Q: The target is a cupin type-2 domain-containing protein: MRIDNLFANAAAPAQGERFEALLTHKNLVIERIVSSAAITPTQYVQTQDEWVAMLQGEATLEVAGEAVELRSGDYLFLPAGTPHTVRRVSEGALWLAIHLH

The starting design is an 85-residue minibinder: GELERRLAELEGAYEALESEYERAERFYARYQGMLADAIRDGEGDKTPEQLREEMRIIAAQMAGVAEQMAEVARQMQEVRQALNQ

Co-folded model of the target and the binder:
């Protein structure tokens, strides 16, 4: 059993986002996401439910056509099939995502 | 110069696409395991038909990302050849 820290080794990639699986168990995937500010906004319509929290940084999302501003500590639930796009994100933004497949 | 900057941009784009592809592979594996469990003992909230459809959707996403990666790789090769002239 090893203890890790969500904020350790969280360097942003040069472009886009880096996804790291922290736990993969049955229908559950927990991942850490580190974003660069150099993203290409892409709409996702996922097959799984997602609960996501902004641990560090800020972002503007578009969720089902509505703008949503996230700051550190904010979280939201994205049911399967909900279209969402990260329109803007701060450099080094750190997210915790929980996926239920 | 310009060519080196372009190459760095393409390399970053390729890495971002690679990250997306690997993420989708993990989600596909989740559904694949759930499908095996559902067939074996009926466990879970989703039917085998639902799970196969989810896997089909993810496989299509992976194929799309792979096509984008191939195009970026082709462009990188063109820039690298230009840099060697």
């Amino acid at each position: 059993m090893r203890i890790d820290n969500l904020f350790a080794n969280a360097a942003a990639p040069a472009q886009g986002e880096r996804f790291e699986a922290l736990l993969t168990h049955k229908n559950l995937v927990i991942e850490r996401i580190v974003s660069s500010a150099a993203i290409t906004p892409t709409q996702y319509v996922q097959t799984q439910d997602e609960w996501v929290a902004m641990l560090q940084g800020e972002a503007t999302l578009e969720v089902a056509g509505e703008a949503v501003e996230l700051r550190s500590g904010d979280y939201l639930f994205l049911p399967a099939g909900t279209p969402h796009t990260v329109r803007r994100v701060s450099e080094g933004a750190l997210w915790l995502a929980i996926h239920l497949h | 110069g310009e060519l080196e900057r372009r190459l760095a941009e393409l390399e970053g784009a390729y890495e971002a696409l690679e990250s997306e592809y690997e993420r989708a592979e993990r989600f596909y594996a989740r559904y694949q395991g759930m499908l095996a469990d559902a067939i074996r003992d009926g466990e879970g909230d989703k039917t085998p038909e639902q799970l196969r459809e989810e896997m089909r959707i993810i496989a299509a996403q992976m194929a799309g990302v792979a096509e984008q990666m191939a195009e970026v790789a082709r462009q990188m090769q063109e820039v690298r050849q230009a840099l060697n002239q």

How does it sit on the target?

A: Mostly through helix 1, which lies across the target's strands and adjoining loops. The binder's Arg23 and Arg26 form salt bridges with target Glu31, and its Phe27 nestles among target Val29, Gln48, His99 and His101. Helix 2 meets the target loop carrying Thr47. All structures and outcomes here are computed, with no experimental confirmation.

Q: How does binding shift, if at all, with R26E in the binder?

A: It is predicted to shift sharply downward. Arg26, on helix 1, rests on target Ala21 and pairs with Glu31. The variant has no reliable placement, plausibly because one acid now faces another.

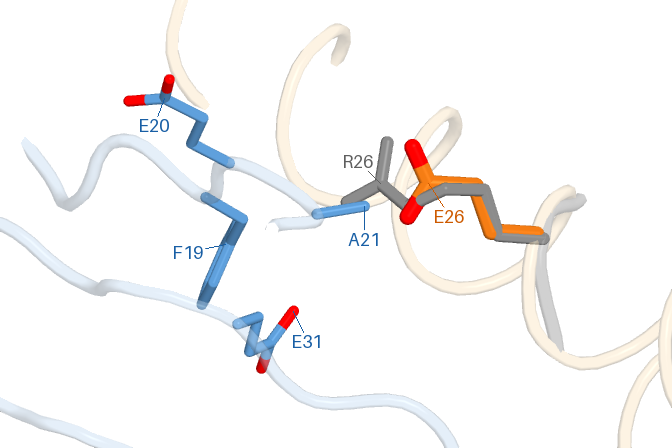
R26E overlaid on the earlier pose, with the old side chain gray, the new one orange, and target residues including Ala21 and Glu31 blue. In every panel, a dashed line is a polar contact in that particular model; the text goes by what most predictions agree on, which may be fewer bonds.

Q: True or false: R30P would boost affinity.

A: False; predicted affinity falls steeply. Arg30 lies against target Thr24, Val29 and His101 and hydrogen-bonds to the Lys26 backbone. Proline cannot donate that bond and probably distorts helix 1, though the variant's pose is uncertain.

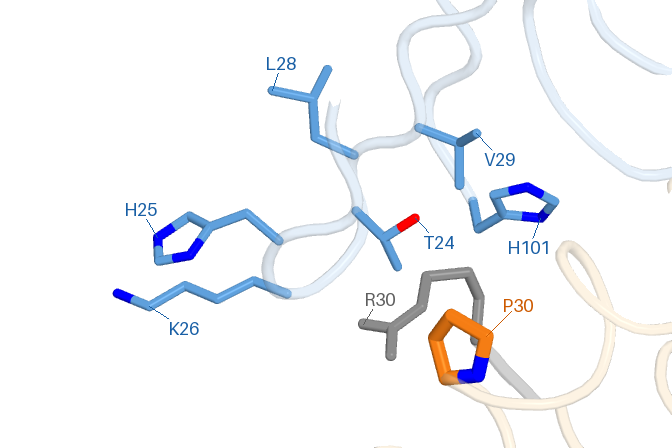
R30P overlaid on the earlier pose, near target Thr24, Lys26, Val29 and His101.

Q: True or false: I57L strengthens binding.

A: False; modelled binding gets weaker. Ile57, on helix 2, leans on target Thr47. Leucine branches farther from the backbone and may fit differently, but there is no dependable pose to show it.

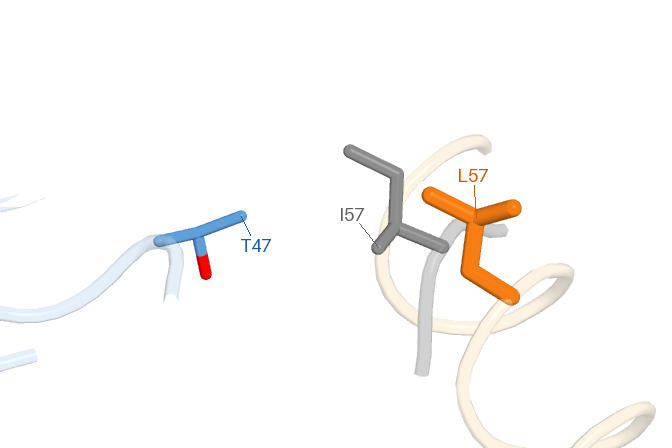
I57L beside target Thr47.

Q: Which way does binding move with M34Q?

A: Far downward, in the prediction. Met34, on helix 1, covers target Asn27 and His101. The variant cannot be placed with confidence, so perhaps this design depends on that nonpolar contact.

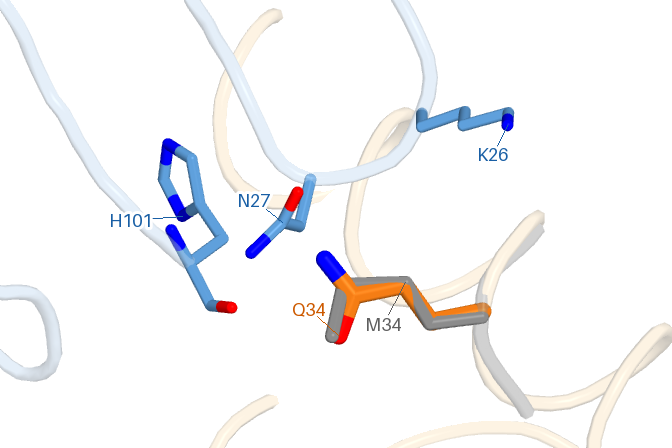
M34Q overlaid on the earlier pose, near target Asn27 and His101.

Q: Would R30K boost affinity?

A: No, expected affinity drops greatly, and no clear pose emerges. Lysine keeps the charge, which suggests that charge alone cannot replace arginine's packing and its bond to the target's Lys26 backbone.

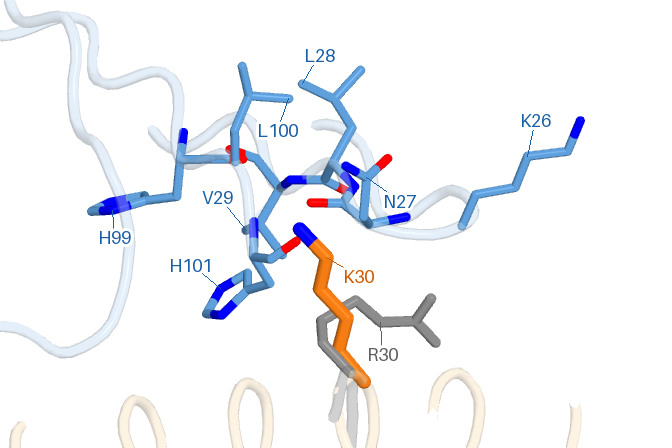
R30K overlaid on the earlier pose, near target Lys26, Val29 and His101.

Q: Does I57Q strengthen binding?

A: No, predicted binding gets much weaker, and the start remains the running best. The placement is unresolved, but a longer, flexible amide may be a poor substitute for isoleucine against target Thr47.

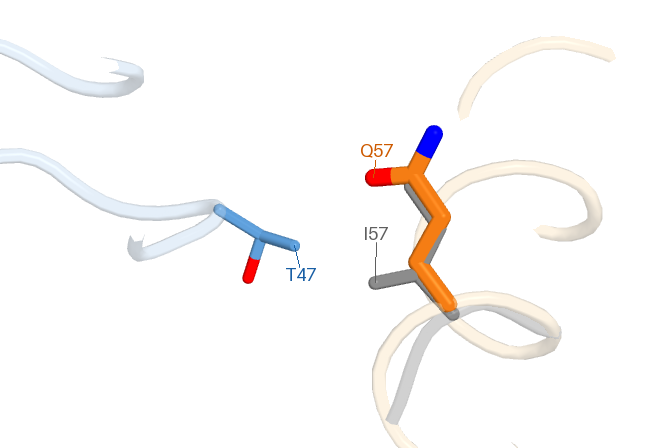
I57Q overlaid on the earlier pose, beside target Thr47.

Q: How does binding shift with E20R?

A: It is predicted to shift strongly upward, making this the running best. Glu20, on helix 1, presses on target Phe19 and Tyr44 and hydrogen-bonds to the latter, whereas arginine only grazes those two and Thr42. The contacts don't explain the gain. Positive charge may simply suit a target surface carrying Glu17 and Glu31.

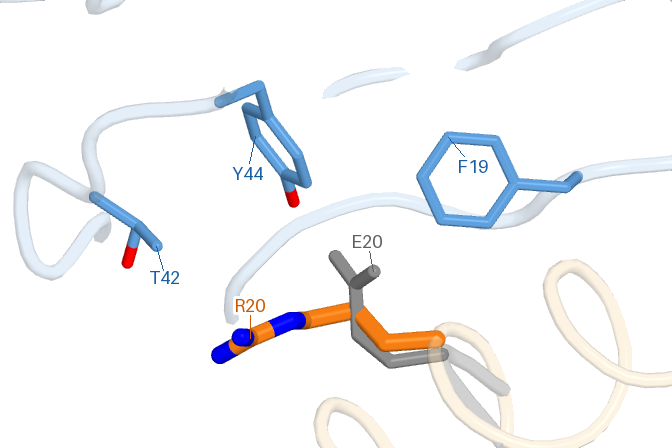
E20R near target Phe19, Thr42 and Tyr44.

Q: True or false: adding R30V would boost affinity.

A: True, computed affinity goes up, and E20R+R30V becomes the running best. Valine gives up arginine's contacts with target Thr24, Lys26 and Val29 and settles against Asn27 and His101. A compact nonpolar group seems to suit that spot, even though binder Tyr31 loses its bond to the target's Thr47 backbone.

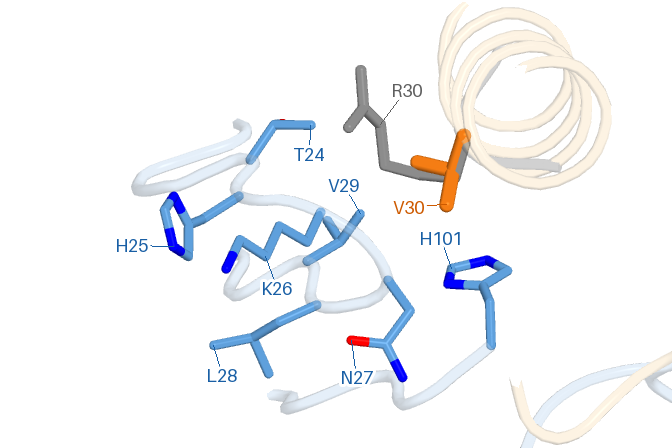
R30V among target Thr24, Lys26, Asn27, Val29 and His101.

Q: True or false: V30N strengthens binding.

A: False; modelled binding gets far weaker. Asparagine leaves target Asn27 and His101 for Thr24 and the Lys26 backbone. Binder Arg20 gains contacts, including a salt bridge to target Glu17, but binder Arg26 and Phe27 lose target Ala21 and Gln48, respectively. The polar group may pull the helix into a poorer seat.

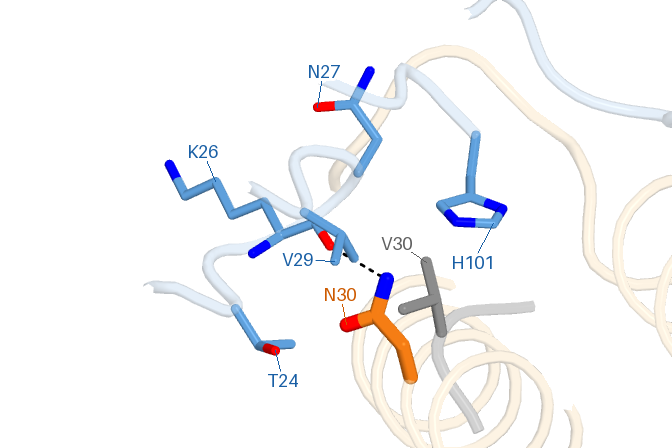
V30N near target Thr24, Lys26, Asn27 and His101.

Q: Does binding shift with I58M?

A: Not appreciably, in the prediction, so Ile58 stays. Either side chain at this helix 2 position only brushes target Thr47. Some contacts lapse elsewhere, including binder Tyr31's packing against that threonine, without evident cost.

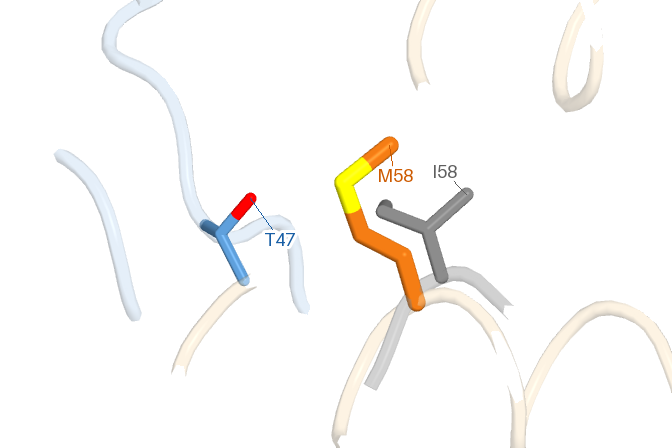
I58M beside target Thr47.

Q: Would I57M raise affinity?

A: No, predicted affinity goes down. Methionine still touches target Thr47, but binder Tyr31 stops packing there and gains a hydrogen bond to target His101. The longer side chain may disturb its neighbour.

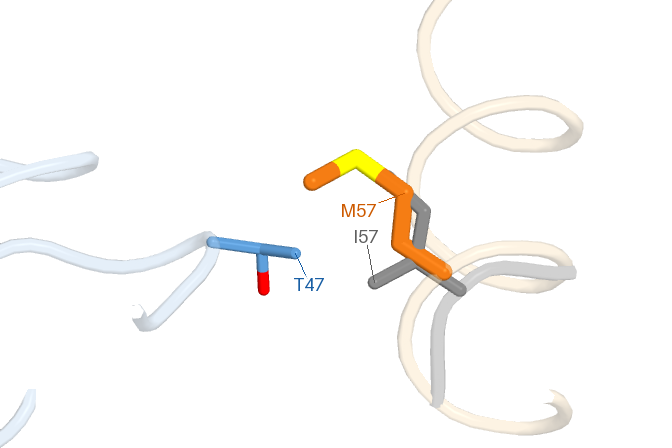
I57M beside target Thr47.

Q: True or false: E54K strengthens binding.

A: True, binding is predicted to improve, and the mutation joins the running best. On helix 2, lysine keeps glutamate's contact with target Thr47 and adds a hydrogen bond to its backbone, presumably because an amine can donate to a carbonyl. Binder Tyr31 regains its own bond there, and binder Lys46, in a loop, bonds to the target's His101 backbone.

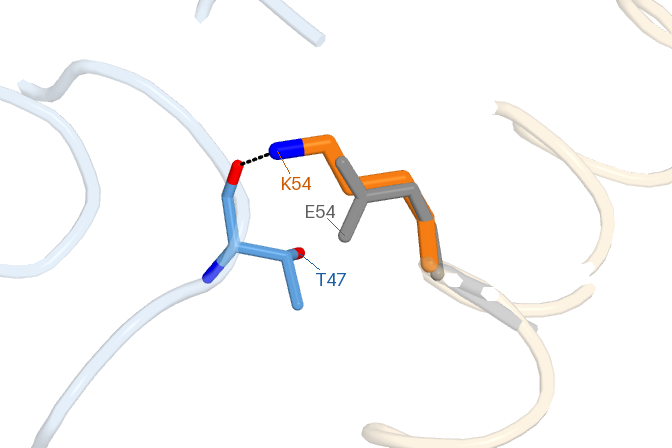
E54K beside target Thr47.

Q: How does I57L shift binding on top of E20R+R30V+E54K?

A: Computed binding hardly shifts, and the running best stands. Leucine rests on target Thr47 as isoleucine does. The same mutation hurts the starting design, so a better-anchored interface may be more forgiving.

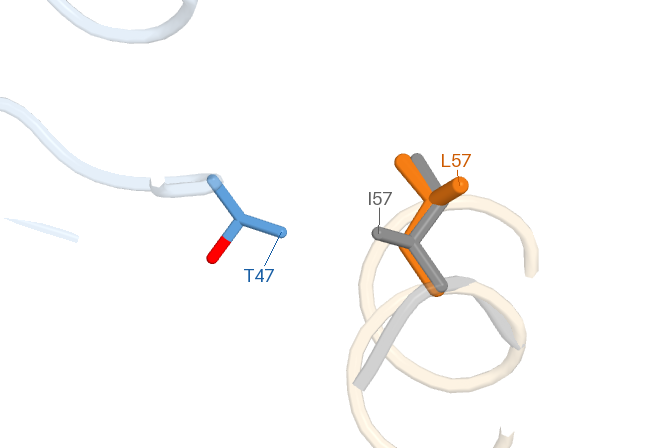
I57L next to target Thr47.

Q: True or false: M34Q would boost affinity in this background.

A: False; expected affinity stays about level, and Met34 is kept. Glutamine trades packing against target Asn27 and His101 for a hydrogen bond to the His101 backbone. Its heavy cost in the starting design is absent, perhaps because other contacts now hold the helix in place.

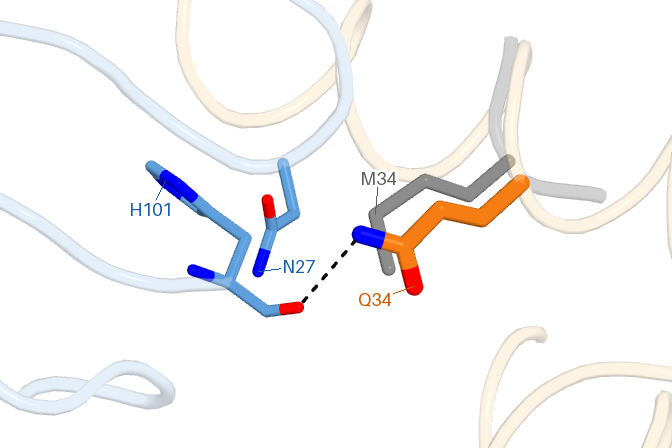
M34Q near target Asn27 and His101.

Q: Does K54M strengthen binding?

A: No, predicted binding is essentially unchanged, so Lys54 stays. Methionine still lies against target Thr47, but the bonds from binder positions 54 and 31 to that backbone disappear. The benefit of E54K may therefore owe more to removing the acid than to adding those bonds.

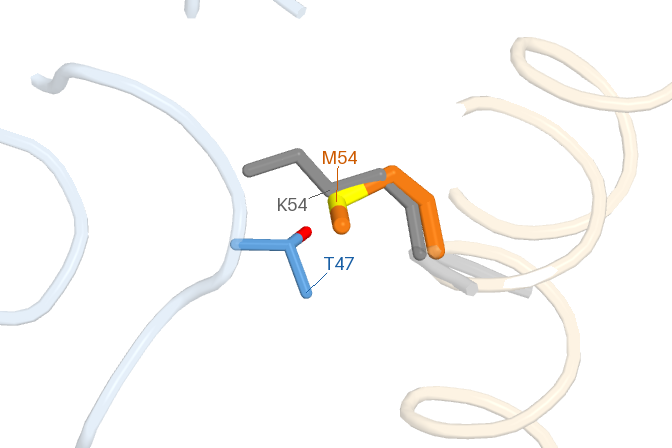
K54M beside target Thr47.

Q: What shift, if any, comes with I58T?

A: Next to none is predicted, and the mutation is not kept. Threonine, like isoleucine, only skims target Thr47, as befits a peripheral position. Binder Tyr31 loses its bond to that backbone, again with little consequence.

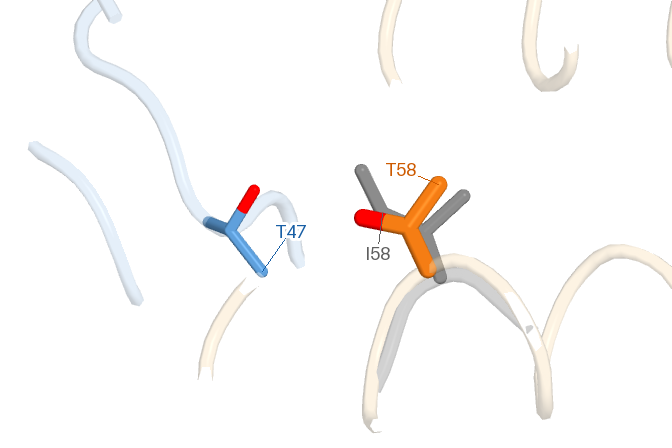
I58T beside target Thr47.

Q: True or false: R23K would boost affinity.

A: False; modelled affinity stays about level, and Arg23 remains. Lysine on helix 1 preserves the contact with target Phe19 and the salt bridge to Glu31, but drops the hydrogen bond to His99. Binder Arg26 also regains its bridge to target Glu31. Positive charge appears to be the main requirement.

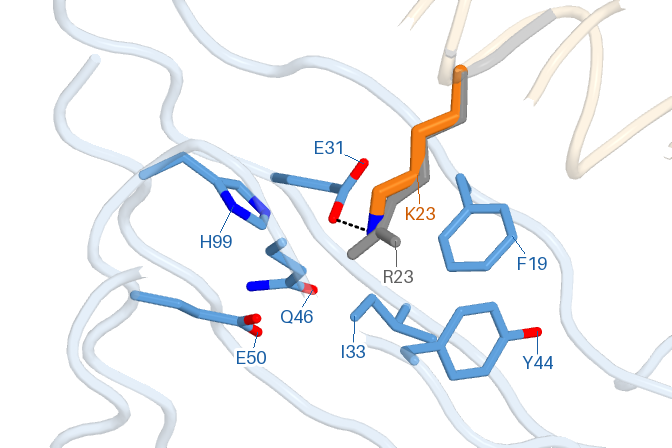
R23K among target residues including Phe19, Glu31 and His99.

Q: True or false: A16N strengthens binding.

A: False; computed binding is essentially unchanged, so Ala16 stays on helix 1. Alanine scarcely reaches target Gln15 and Gly16, while asparagine sits against both and bonds to the Glu17 backbone. The cost of stripping water from the amide may cancel that gain.

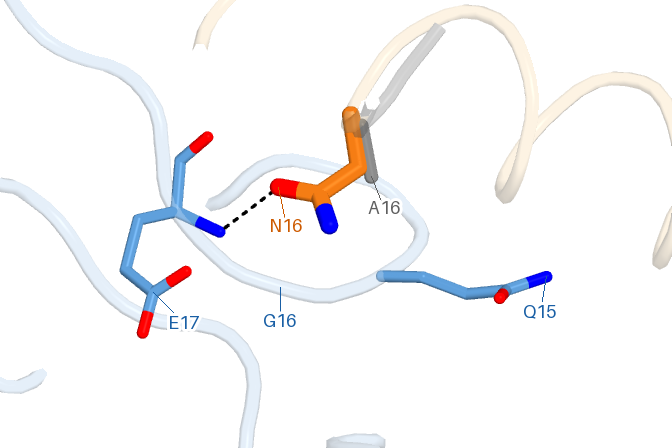
A16N near target Gln15, Gly16 and Glu17.

Q: How does binding shift with I57T?

A: It holds roughly steady in the prediction, and Ile57 is retained. Threonine maintains the contact with target Thr47, possibly helped by branching like isoleucine, while binder Arg26 comes away from target Ala21.

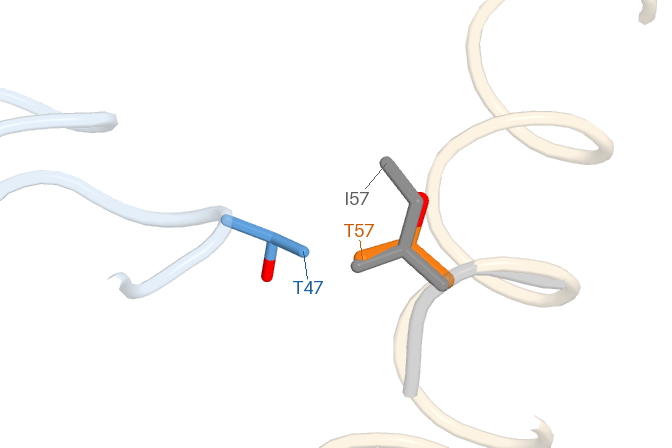
I57T beside target Thr47.

Q: Which design is best overall?

A: E20R+R30V+E54K, which is predicted to bind far better than the start and has a confidently modelled interface: GELERRLAELEGAYEALESRYERAERFYAVYQGMLADAIRDGEGDKTPEQLREKMRIIAAQMAGVAEQMAEVARQMQEVRQALNQ

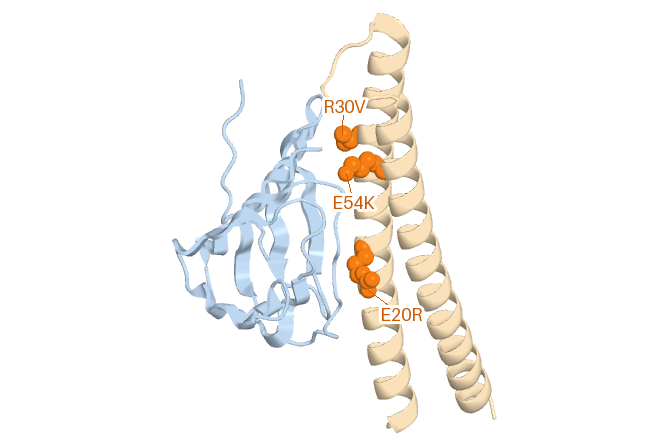
The whole final complex, with the target pale blue, the binder pale orange and the side chains of E20R+R30V+E54K as orange spheres.

Q: What does this target want from a binder?

A: The predictions favor positive charge on helix 1 facing the target's strands: arginine over glutamate at binder positions 20 and 26, and arginine or lysine at 23 to pair with target Glu31. They also favor a compact valine at 30, beside target Asn27 and His101. The binder's aromatic Phe27 and Tyr31 sit at the heart of the interface, although no variant tests them.

On helix 2, facing target Thr47, they favor lysine or methionine over glutamate at 54. Isoleucine is the safest choice at 57, as methionine is at 34 on helix 1. Leucine or threonine at 57 and glutamine at 34 are tolerated in the best design, and the changes tried at 16 and 58 matter little.

The choices to avoid are glutamate at 20, 26 or 54, proline, lysine or asparagine at 30, and long, flexible glutamine or methionine at 57.